User: The target is a DUF5666 domain-containing protein from Thermoflexus, and the starting design is an 85-residue minibinder.

Target: MTRITRRQFLRNIALGSGALASQIVFEPARMLTGSEDQSVGDGTIFLEGDIIAVDPDRGMLVINERGGAPVNLRVSSSTRIWKGEVTDLTALELGDFLYLRALPGLDGTFTATKIWANIVNLMGTVSAVENGGFQLRIDGHAHEGPERPITVRFHPSLVVNDNPTVTPALRVGQSVQVLGVIERDGVLKATRMWVAE

Starting binder: MEDKKLSKEEIKEMFEEALEYVKKNFPGLLKSEEKREDVEEIYEALKDGFFEAGGKLKKQLKKVLKIFNQAVKELFFDQYFESNQ

Predicted structure:
């Protein structure tokens, strides 16, 4: 039985894959001092932001990180990219919102290892059932009455309730959670969905 | 005095609220036995590490919970790379 120390466990969780190959270390004392940039042992960080520049030929992009300065990113053939499906840098567009894992370089440019573009996770109720999709009404905050519903279409790879053999049988008023990719026209292509029975 | 000291009970409550948020917003993650175990290990390691480091301040706790939330997001999103390798 493999024994894992608390430090080794923190190292492993920073990878998100369960592999033991990395030296990522979360130092609890440094987390308490507010020095987050040094709490990851291999130096990788998790970033999120909108693409403000992309150069596919040079393997470069720039994101506008929330609350910070623009971040220059190198994207290599090793970088894993998802935008509704596994893809490459040529699918990334200005204005795409990214979650990503990256390693800072010596020149202040980061090298991306994993990128998820336009991934959204929404919860709400079915307000209309359509062929190949539905209208999703998001339950808002108390100060937000019902807003425009979001059009959801089923992606061909859709998995419902963690069972690839289940076909969605939706009805108006049903509670659902939808995970997928939001397209530029605001349509959510659902790749995972959880439906209350 | 913007940085409030928290009692042990308040700290535990904030950790429990973070875990409840994951249950509500990433339900598929907790249904997979492997991923559920990973989330629970992350949760317990961060909670234990916070107390062992003498953590008491709300700002300190929020930073640790941000790391928890980021780790959970990555675990959840990584499944999209596993199916078409």
């Amino acid at each position: 039985m493999t024994r894992i120390t608390r430090r080794q466990f923190l190292r492993n969780i920073a990878l998100g894959s369960g592999a033991l190959a990395s030296q990522i270390v979360f130092e609890p004392a440094r987390m308490l001092t507010g020095s987050e940039d040094q709490s990851v042992g291999d130096g990788t960080i998790f970033l999120e932001g909108d693409i403000i520049a992309v150069d596919p030929d040079r393997g470069m992009l720039v994101i506008n990180e929330r609350g910070g300065a623009p971040v220059n990113l190198r994207v290599s053939s090793s970088t894993r990219i998802w935008k509704g499906e596994v893809t490459d840098l040529t699918a990334l567009e200005l204005g795409d919102f990214l979650y990503l894992r990256a390693l800072p370089g010596l020149d202040g440019t980061f090298t991306a290892t994993k990128i998820w573009a336009n991934i959204v996770n929404l919860m709400g109720t079915v307000s209309a059932v359509e062929n190949g999709g539905f209208q999703l009404r998001i339950d808002g905050h108390a100060h937000e009455g019902p807003e425009r519903p979001i059009t959801v279409r089923f992606h061909p790879s859709l998995v419902v309730n963690d069972n690839p053999t289940v076909t969605p049988a939706l009805r108006v008023g049903q509670s659902v959670q939808v995970l997928g990719v939001i397209e530029r026209d605001g349509v959510l292509k659902a790749t995972r969905m959880w439906v209350a029975e | 005095m913007e940085d409030k000291k928290l009692s042990k009970e308040e700290i535990k409550e904030m950790f429990e609220e973070a875990l409840e948020y994951v249950k509500k917003n990433f339900p598929g993650l907790l249904k997979s036995e492997e991923k559920r175990e990973d989330v629970e290990e992350i949760y317990e390691a961060l909670k234990d590490g916070f107390f062992e480091a003498g953590g008491k301040l709300k700002k300190q706790l929020k930073k640790v919970l941000k790391i928890f939330n980021q780790a959970v997001k990555e675990l959840f999103f990584d499944q999209y790379f596993e199916s078409n390798q």

What is the site like?

Reply: It spans helices bearing the target's F9, I13 and L32, and strands where aromatics such as W82, W116 and W194 lie among the basic R101, K114 and R192. All structures and effects here are computed predictions of the interface, not measurements. Each design is compared with the reference, the best so far.

User: What does Q60Y do to the starting binder?

Reply: The predicted effect is strongly negative. Q60, in binder helix 4, rests against the target's L32. With tyrosine there, no reliable pose emerges, so poor accommodation of the large ring is only a guess.

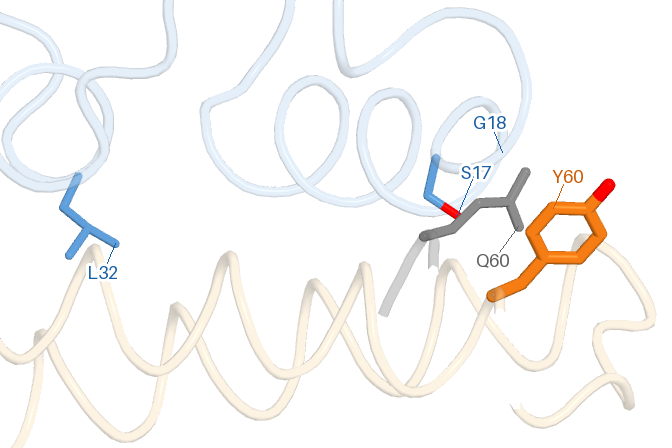
Q60Y near the target's S17, G18 and L32, with the old side chain gray, the new one orange and target residues blue. Here and below, any dashes link polar atoms that lie close in one sampled model; a bond that most other predictions lack is treated as absent in the text.

User: And Q60H/Q79L?

Reply: It ranks about the same, so the reference stays. H60 loses the target's L32, and L79 loses glutamine's faint contact with target R192. The binder shifts, bringing its K31 against target W194 while its K73 leaves target Y99. Such exchanges may cancel out.

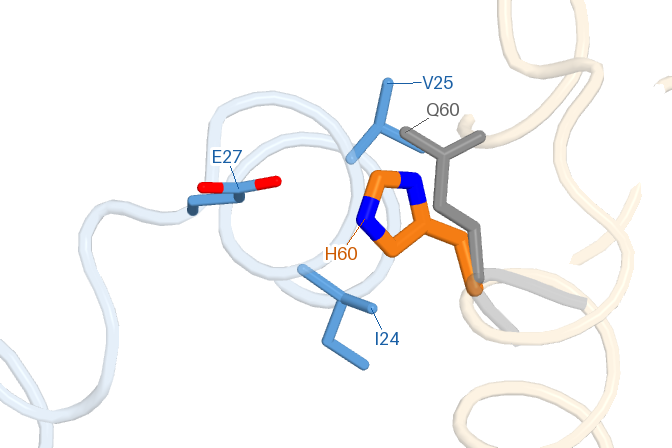
Q60H near the target's I24, V25 and E27, with the old binder overlaid on the new pose.

User: How about I42F/D48E in helix 3?

Reply: This design ranks worse. The binder's I42 sits against target F9 and I13, whereas F42 meets L10, M31 and L32. Binder E48 gains a salt bridge to target R7, but the pose moves and the bridge from binder E74 to target K114 breaks. The ring may displace the helix, though neither mutation is isolated.

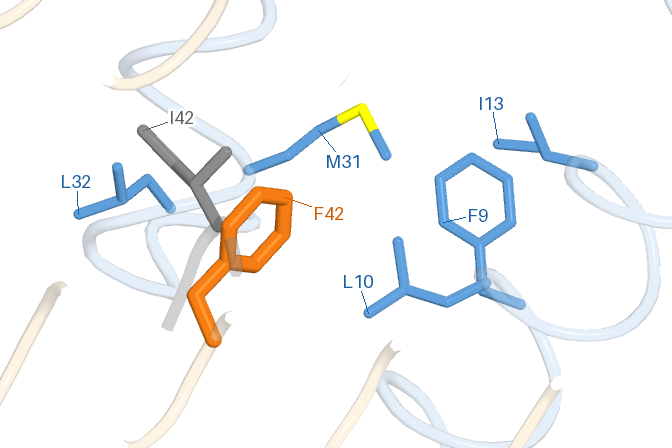
I42F among the target's F9, L10, I13, M31 and L32.

User: What happens with Y80I/F81D?

Reply: The modelled interaction gets much weaker, with no dependable pose. At the end of binder helix 4, Y80 lies against target W82, I119, L179 and R192 and hydrogen-bonds to T191, while F81 nestles against W82, K114 and W116. Losing both rings and putting a charge beside tryptophans plausibly costs too much packing, but the blame cannot be divided.

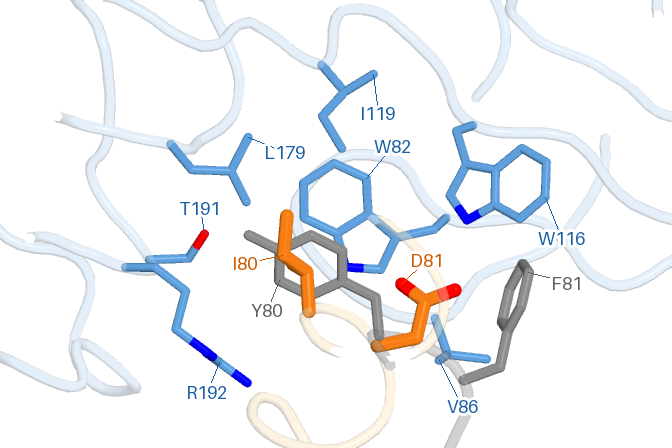
Y80I/F81D overlaid on the earlier pose, by the target's W82, W116, L179 and R192.

User: What about A45I/Q70E?

Reply: The pair is predicted to improve binding and becomes the reference. A45, in binder helix 3, has no lasting contact, but isoleucine reaches the target's R11, A14 and L15. Binder E70 keeps glutamine's packing on target F46, despite approaching the like-charged E48. As the pose adjusts, binder E34 also pairs with target R6. Added nonpolar contact may help, though the credit belongs to the pair.

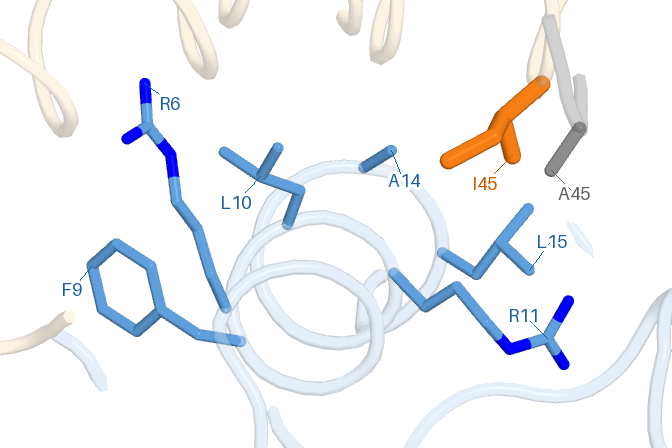
A45I beside the target's R11, A14 and L15.

User: With those in place, what does D38T do?

Reply: The predicted effect is negative. In binder helix 3, D38 forms a salt bridge with target R6 and touches L10. Threonine keeps only L10, and binder I45 loses target R11 and L15. The likely cost is giving up R6 with nothing in its place.

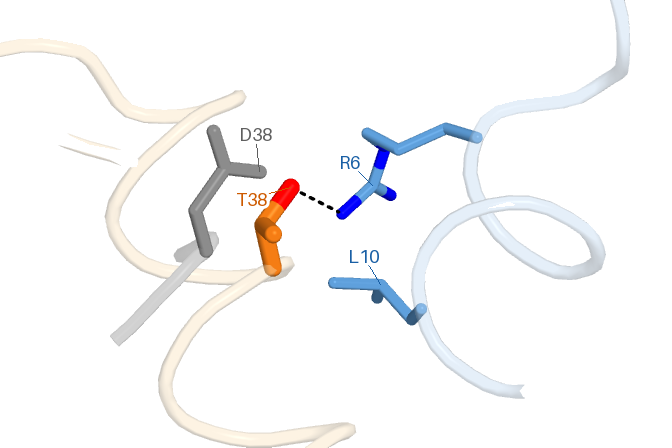
D38T with the target's R6 and L10.

User: And P27W/E41F?

Reply: It ranks far worse. P27, in binder helix 2, lies against target Q177, while E41 in helix 3 bridges to target R7 and touches L10. The pose shifts and neither new ring finds a stable partner, so the pair apparently sacrifices contacts for unused bulk.

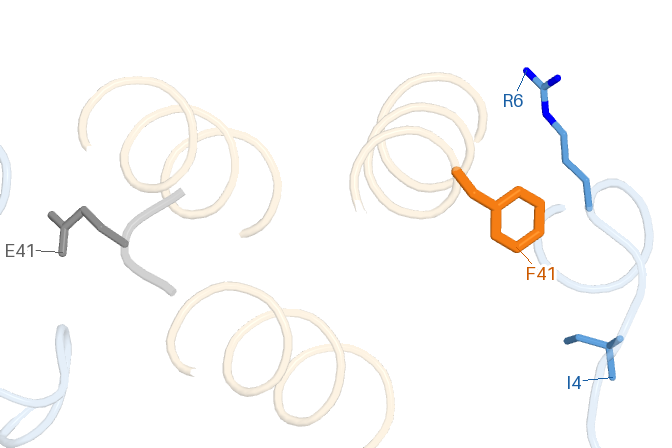
E41F near the target's I4 and R6, with the old binder overlaid on the new pose.

User: How does F76D fare?

Reply: It is predicted to impair binding severely. F76, in binder helix 4, packs against the target's Q177 and W194. Aspartate hydrogen-bonds to target N121 instead, and the binder moves, separating its E34 from target R6. A small charged group seems a poor substitute for a ring against tryptophan.

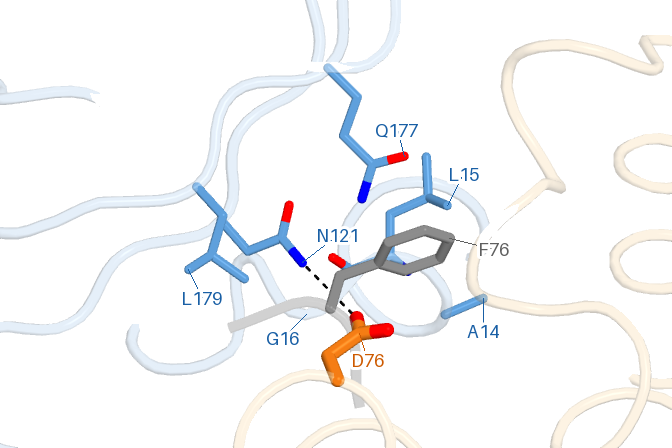
F76D with the target's N121, Q177 and L179, the old binder overlaid on the new pose.

User: What about K35S/Q85N?

Reply: The modelled interaction weakens sharply. K35, in binder helix 3, only grazes target D162, and serine instead hydrogen-bonds to target R6. The binder's terminal residue makes no persistent contact either way. In the shifted pose, binder E41 and I45 lose packing on the target's L10, R11 and L15, but the local changes do not explain why.

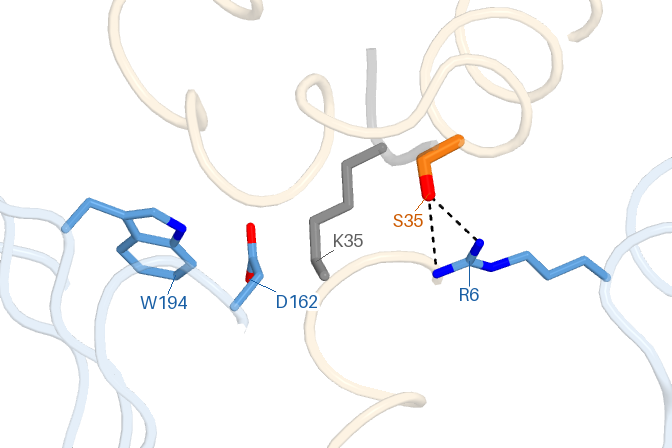
K35S near the target's R6, D162 and W194.

User: And F26A?

Reply: The predicted effect is large and negative. F26, in the loop after binder helix 1, covers the target's M123 and Q177, which alanine cannot reach. Helix 3 also loses contacts as the pose moves, suggesting that the ring helps position the whole binder.

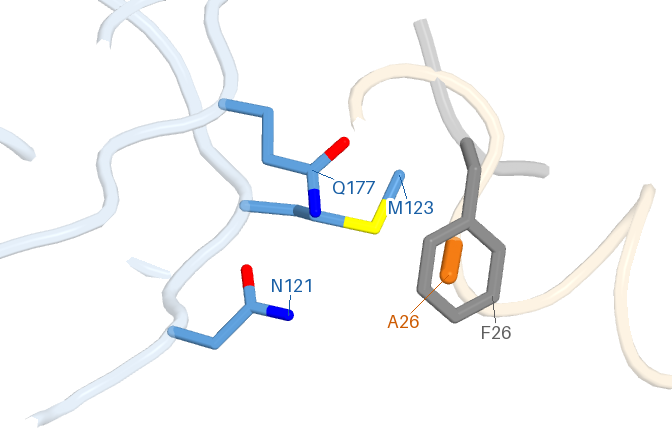
F26A beside the target's N121, M123 and Q177.

User: What does K35L do?

Reply: It ranks much worse and yields no trustworthy pose. Lysine's marginal contact with target D162 hardly explains that. Since the serine design also suffers, the binder's K35 may contribute through its charge or by supporting the fold.

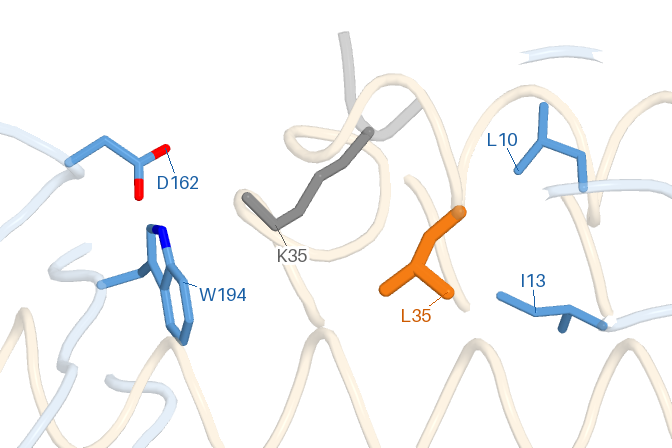
K35L overlaid on the earlier pose, near the target's L10, I13, D162 and W194.

User: How about E34G/K73V?

Reply: Predicted binding is greatly impaired, and the pose is unresolved. Binder E34 has a salt bridge with target R6, while binder K73 brushes target E48 and Y99. Both charges disappear, and glycine and valine are poorer helix formers, so the loss could involve contacts, structure or both.

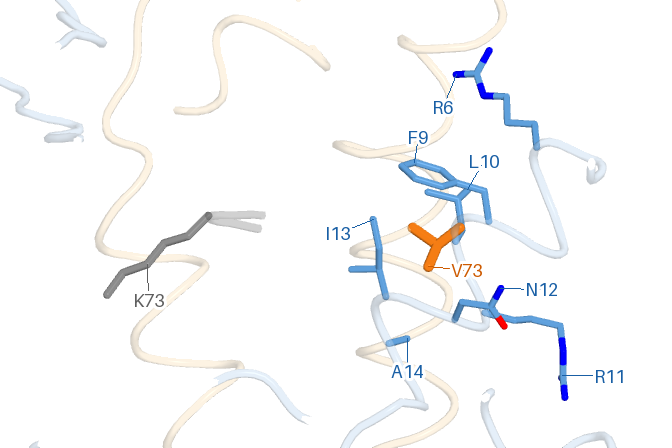
K73V overlaid on the earlier pose, with the target's R6, F9, L10 and I13.

User: And E70R/L75F in helix 4?

Reply: This ranks far below the reference. Binder E70 lies on target F46 near the acidic E48, and binder L75 just reaches target F9 and L10. Arginine might seem to suit that acid, but no convincing pose appears. Either larger side chain could crowd the interface.

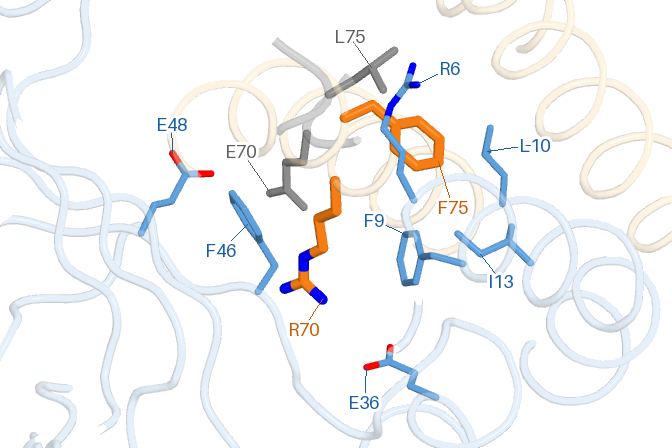
E70R/L75F with the target's F9, L10, F46 and E48.

User: What happens with Y80E?

Reply: The modelled interaction gets stronger, making this the new reference. Glutamate loses tyrosine's contact with target I119 but keeps the packing on W82, L179 and R192 and the hydrogen bond to T191. It adds a hydrogen bond to W82 and a salt bridge with R192. Binder position 80 therefore needs no ring, and a carboxylate appears to suit these polar partners better.

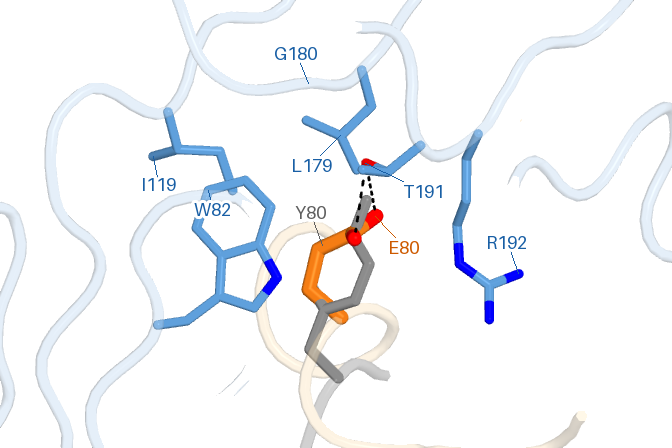
Y80E among the target's W82, L179, T191 and R192.

User: From there, what about A71E/Q79L?

Reply: The predicted effect is heavily negative, and the binder adopts a different pose. In helix 4, its A71 packs against target I13, whereas E71 pairs with target R101. Binder L79 retains glutamine's backbone hydrogen bond and packing with target R192 and adds W194. These local gains evidently fail to offset the rearrangement.

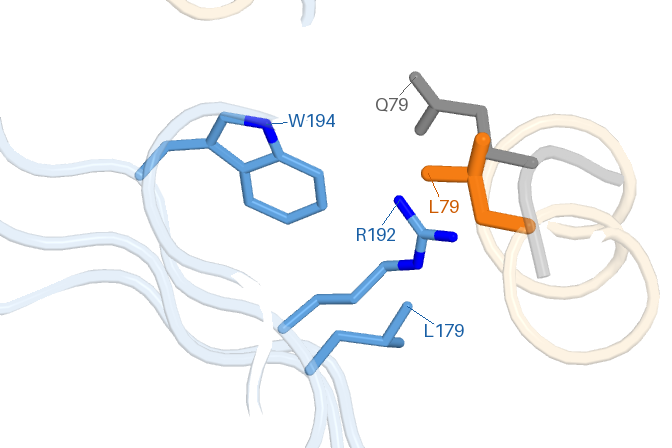
Q79L by the target's L179, R192 and W194, with the old binder overlaid on the new pose.

User: And A71E alone?

Reply: The ranking is essentially unchanged, and the reference stays. Binder E71 trades target I13 for L10 and salt bridges with R6 and R101, but binder E34 and D38 lose their own bridges to R6. This looks like an even swap. It points to Q79L, or the combination, as the previous design's problem, although Q79L is tolerated earlier alongside Q60H.

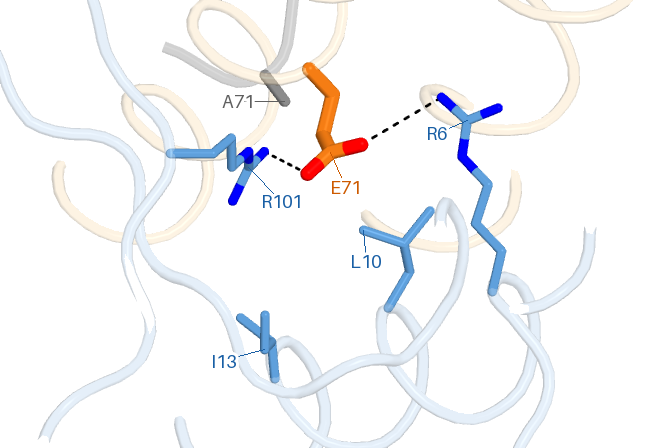
A71E with the target's R6, L10, I13 and R101.

User: What does D38W/N84K do?

Reply: It ranks better and becomes the reference. Binder W38 gives up aspartate's salt bridge and L10 contact to lie against the target's T5, R6 and F9. Unlike threonine, it offers a broad surface that may replace the lost charge pairing. In the binder's tail, N84 hardly reaches target V159 and R192, while K84 packs against S157 and V159. The pose shifts too, taking binder I45 off target R11 and L15, so neither mutation can claim the gain alone.

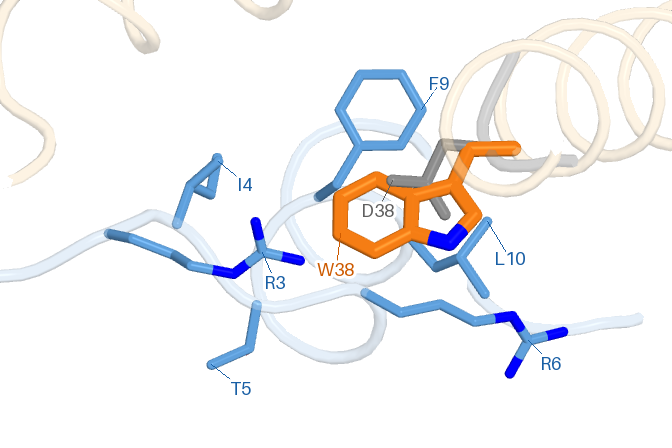
D38W with the target's T5, R6, F9 and L10.

User: Which design is best overall?

Reply: The one carrying D38W/A45I/Q70E/Y80E/N84K. It ranks far better than the start, and its interface is predicted with confidence.

Its sequence is: MEDKKLSKEEIKEMFEEALEYVKKNFPGLLKSEEKREWVEEIYEILKDGFFEAGGKLKKQLKKVLKIFNEAVKELFFDQEFESKQ

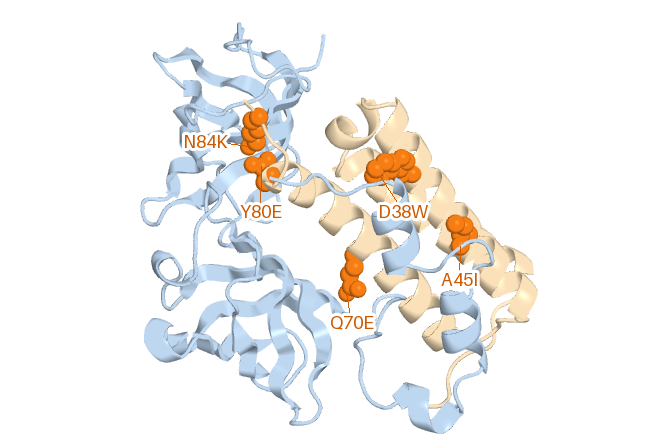
The final complex, with the target pale blue, the binder pale orange and side chains that differ from the start as orange spheres.

User: So what does this target want from a binder?

Reply: The predictions favor a helix 4 that lays aromatics across the target's strands: binder F76 against W194, F77 against Y99 and W116, and F81 against W82 and W116. Of these, only F76 is changed alone. Acids complement the target's basic residues, most clearly binder E80 at R192, with E74 and D78 also meeting K114 in the final model.

Against the target's helices, they favor nonpolar packing, with binder W38 and I42 on F9. I45, E70 and K84 belong to favorable pairs, but their separate contributions are unknown.

They disfavor stripping the ring from binder F26 or F76, replacing K35, threonine at 38 and tyrosine at 60. Paired mutations that add rings at 27 and 41, at 42 or at 75 also rank worse. A new salt bridge is no guarantee of a predicted gain, because the binder can shift and lose contacts elsewhere.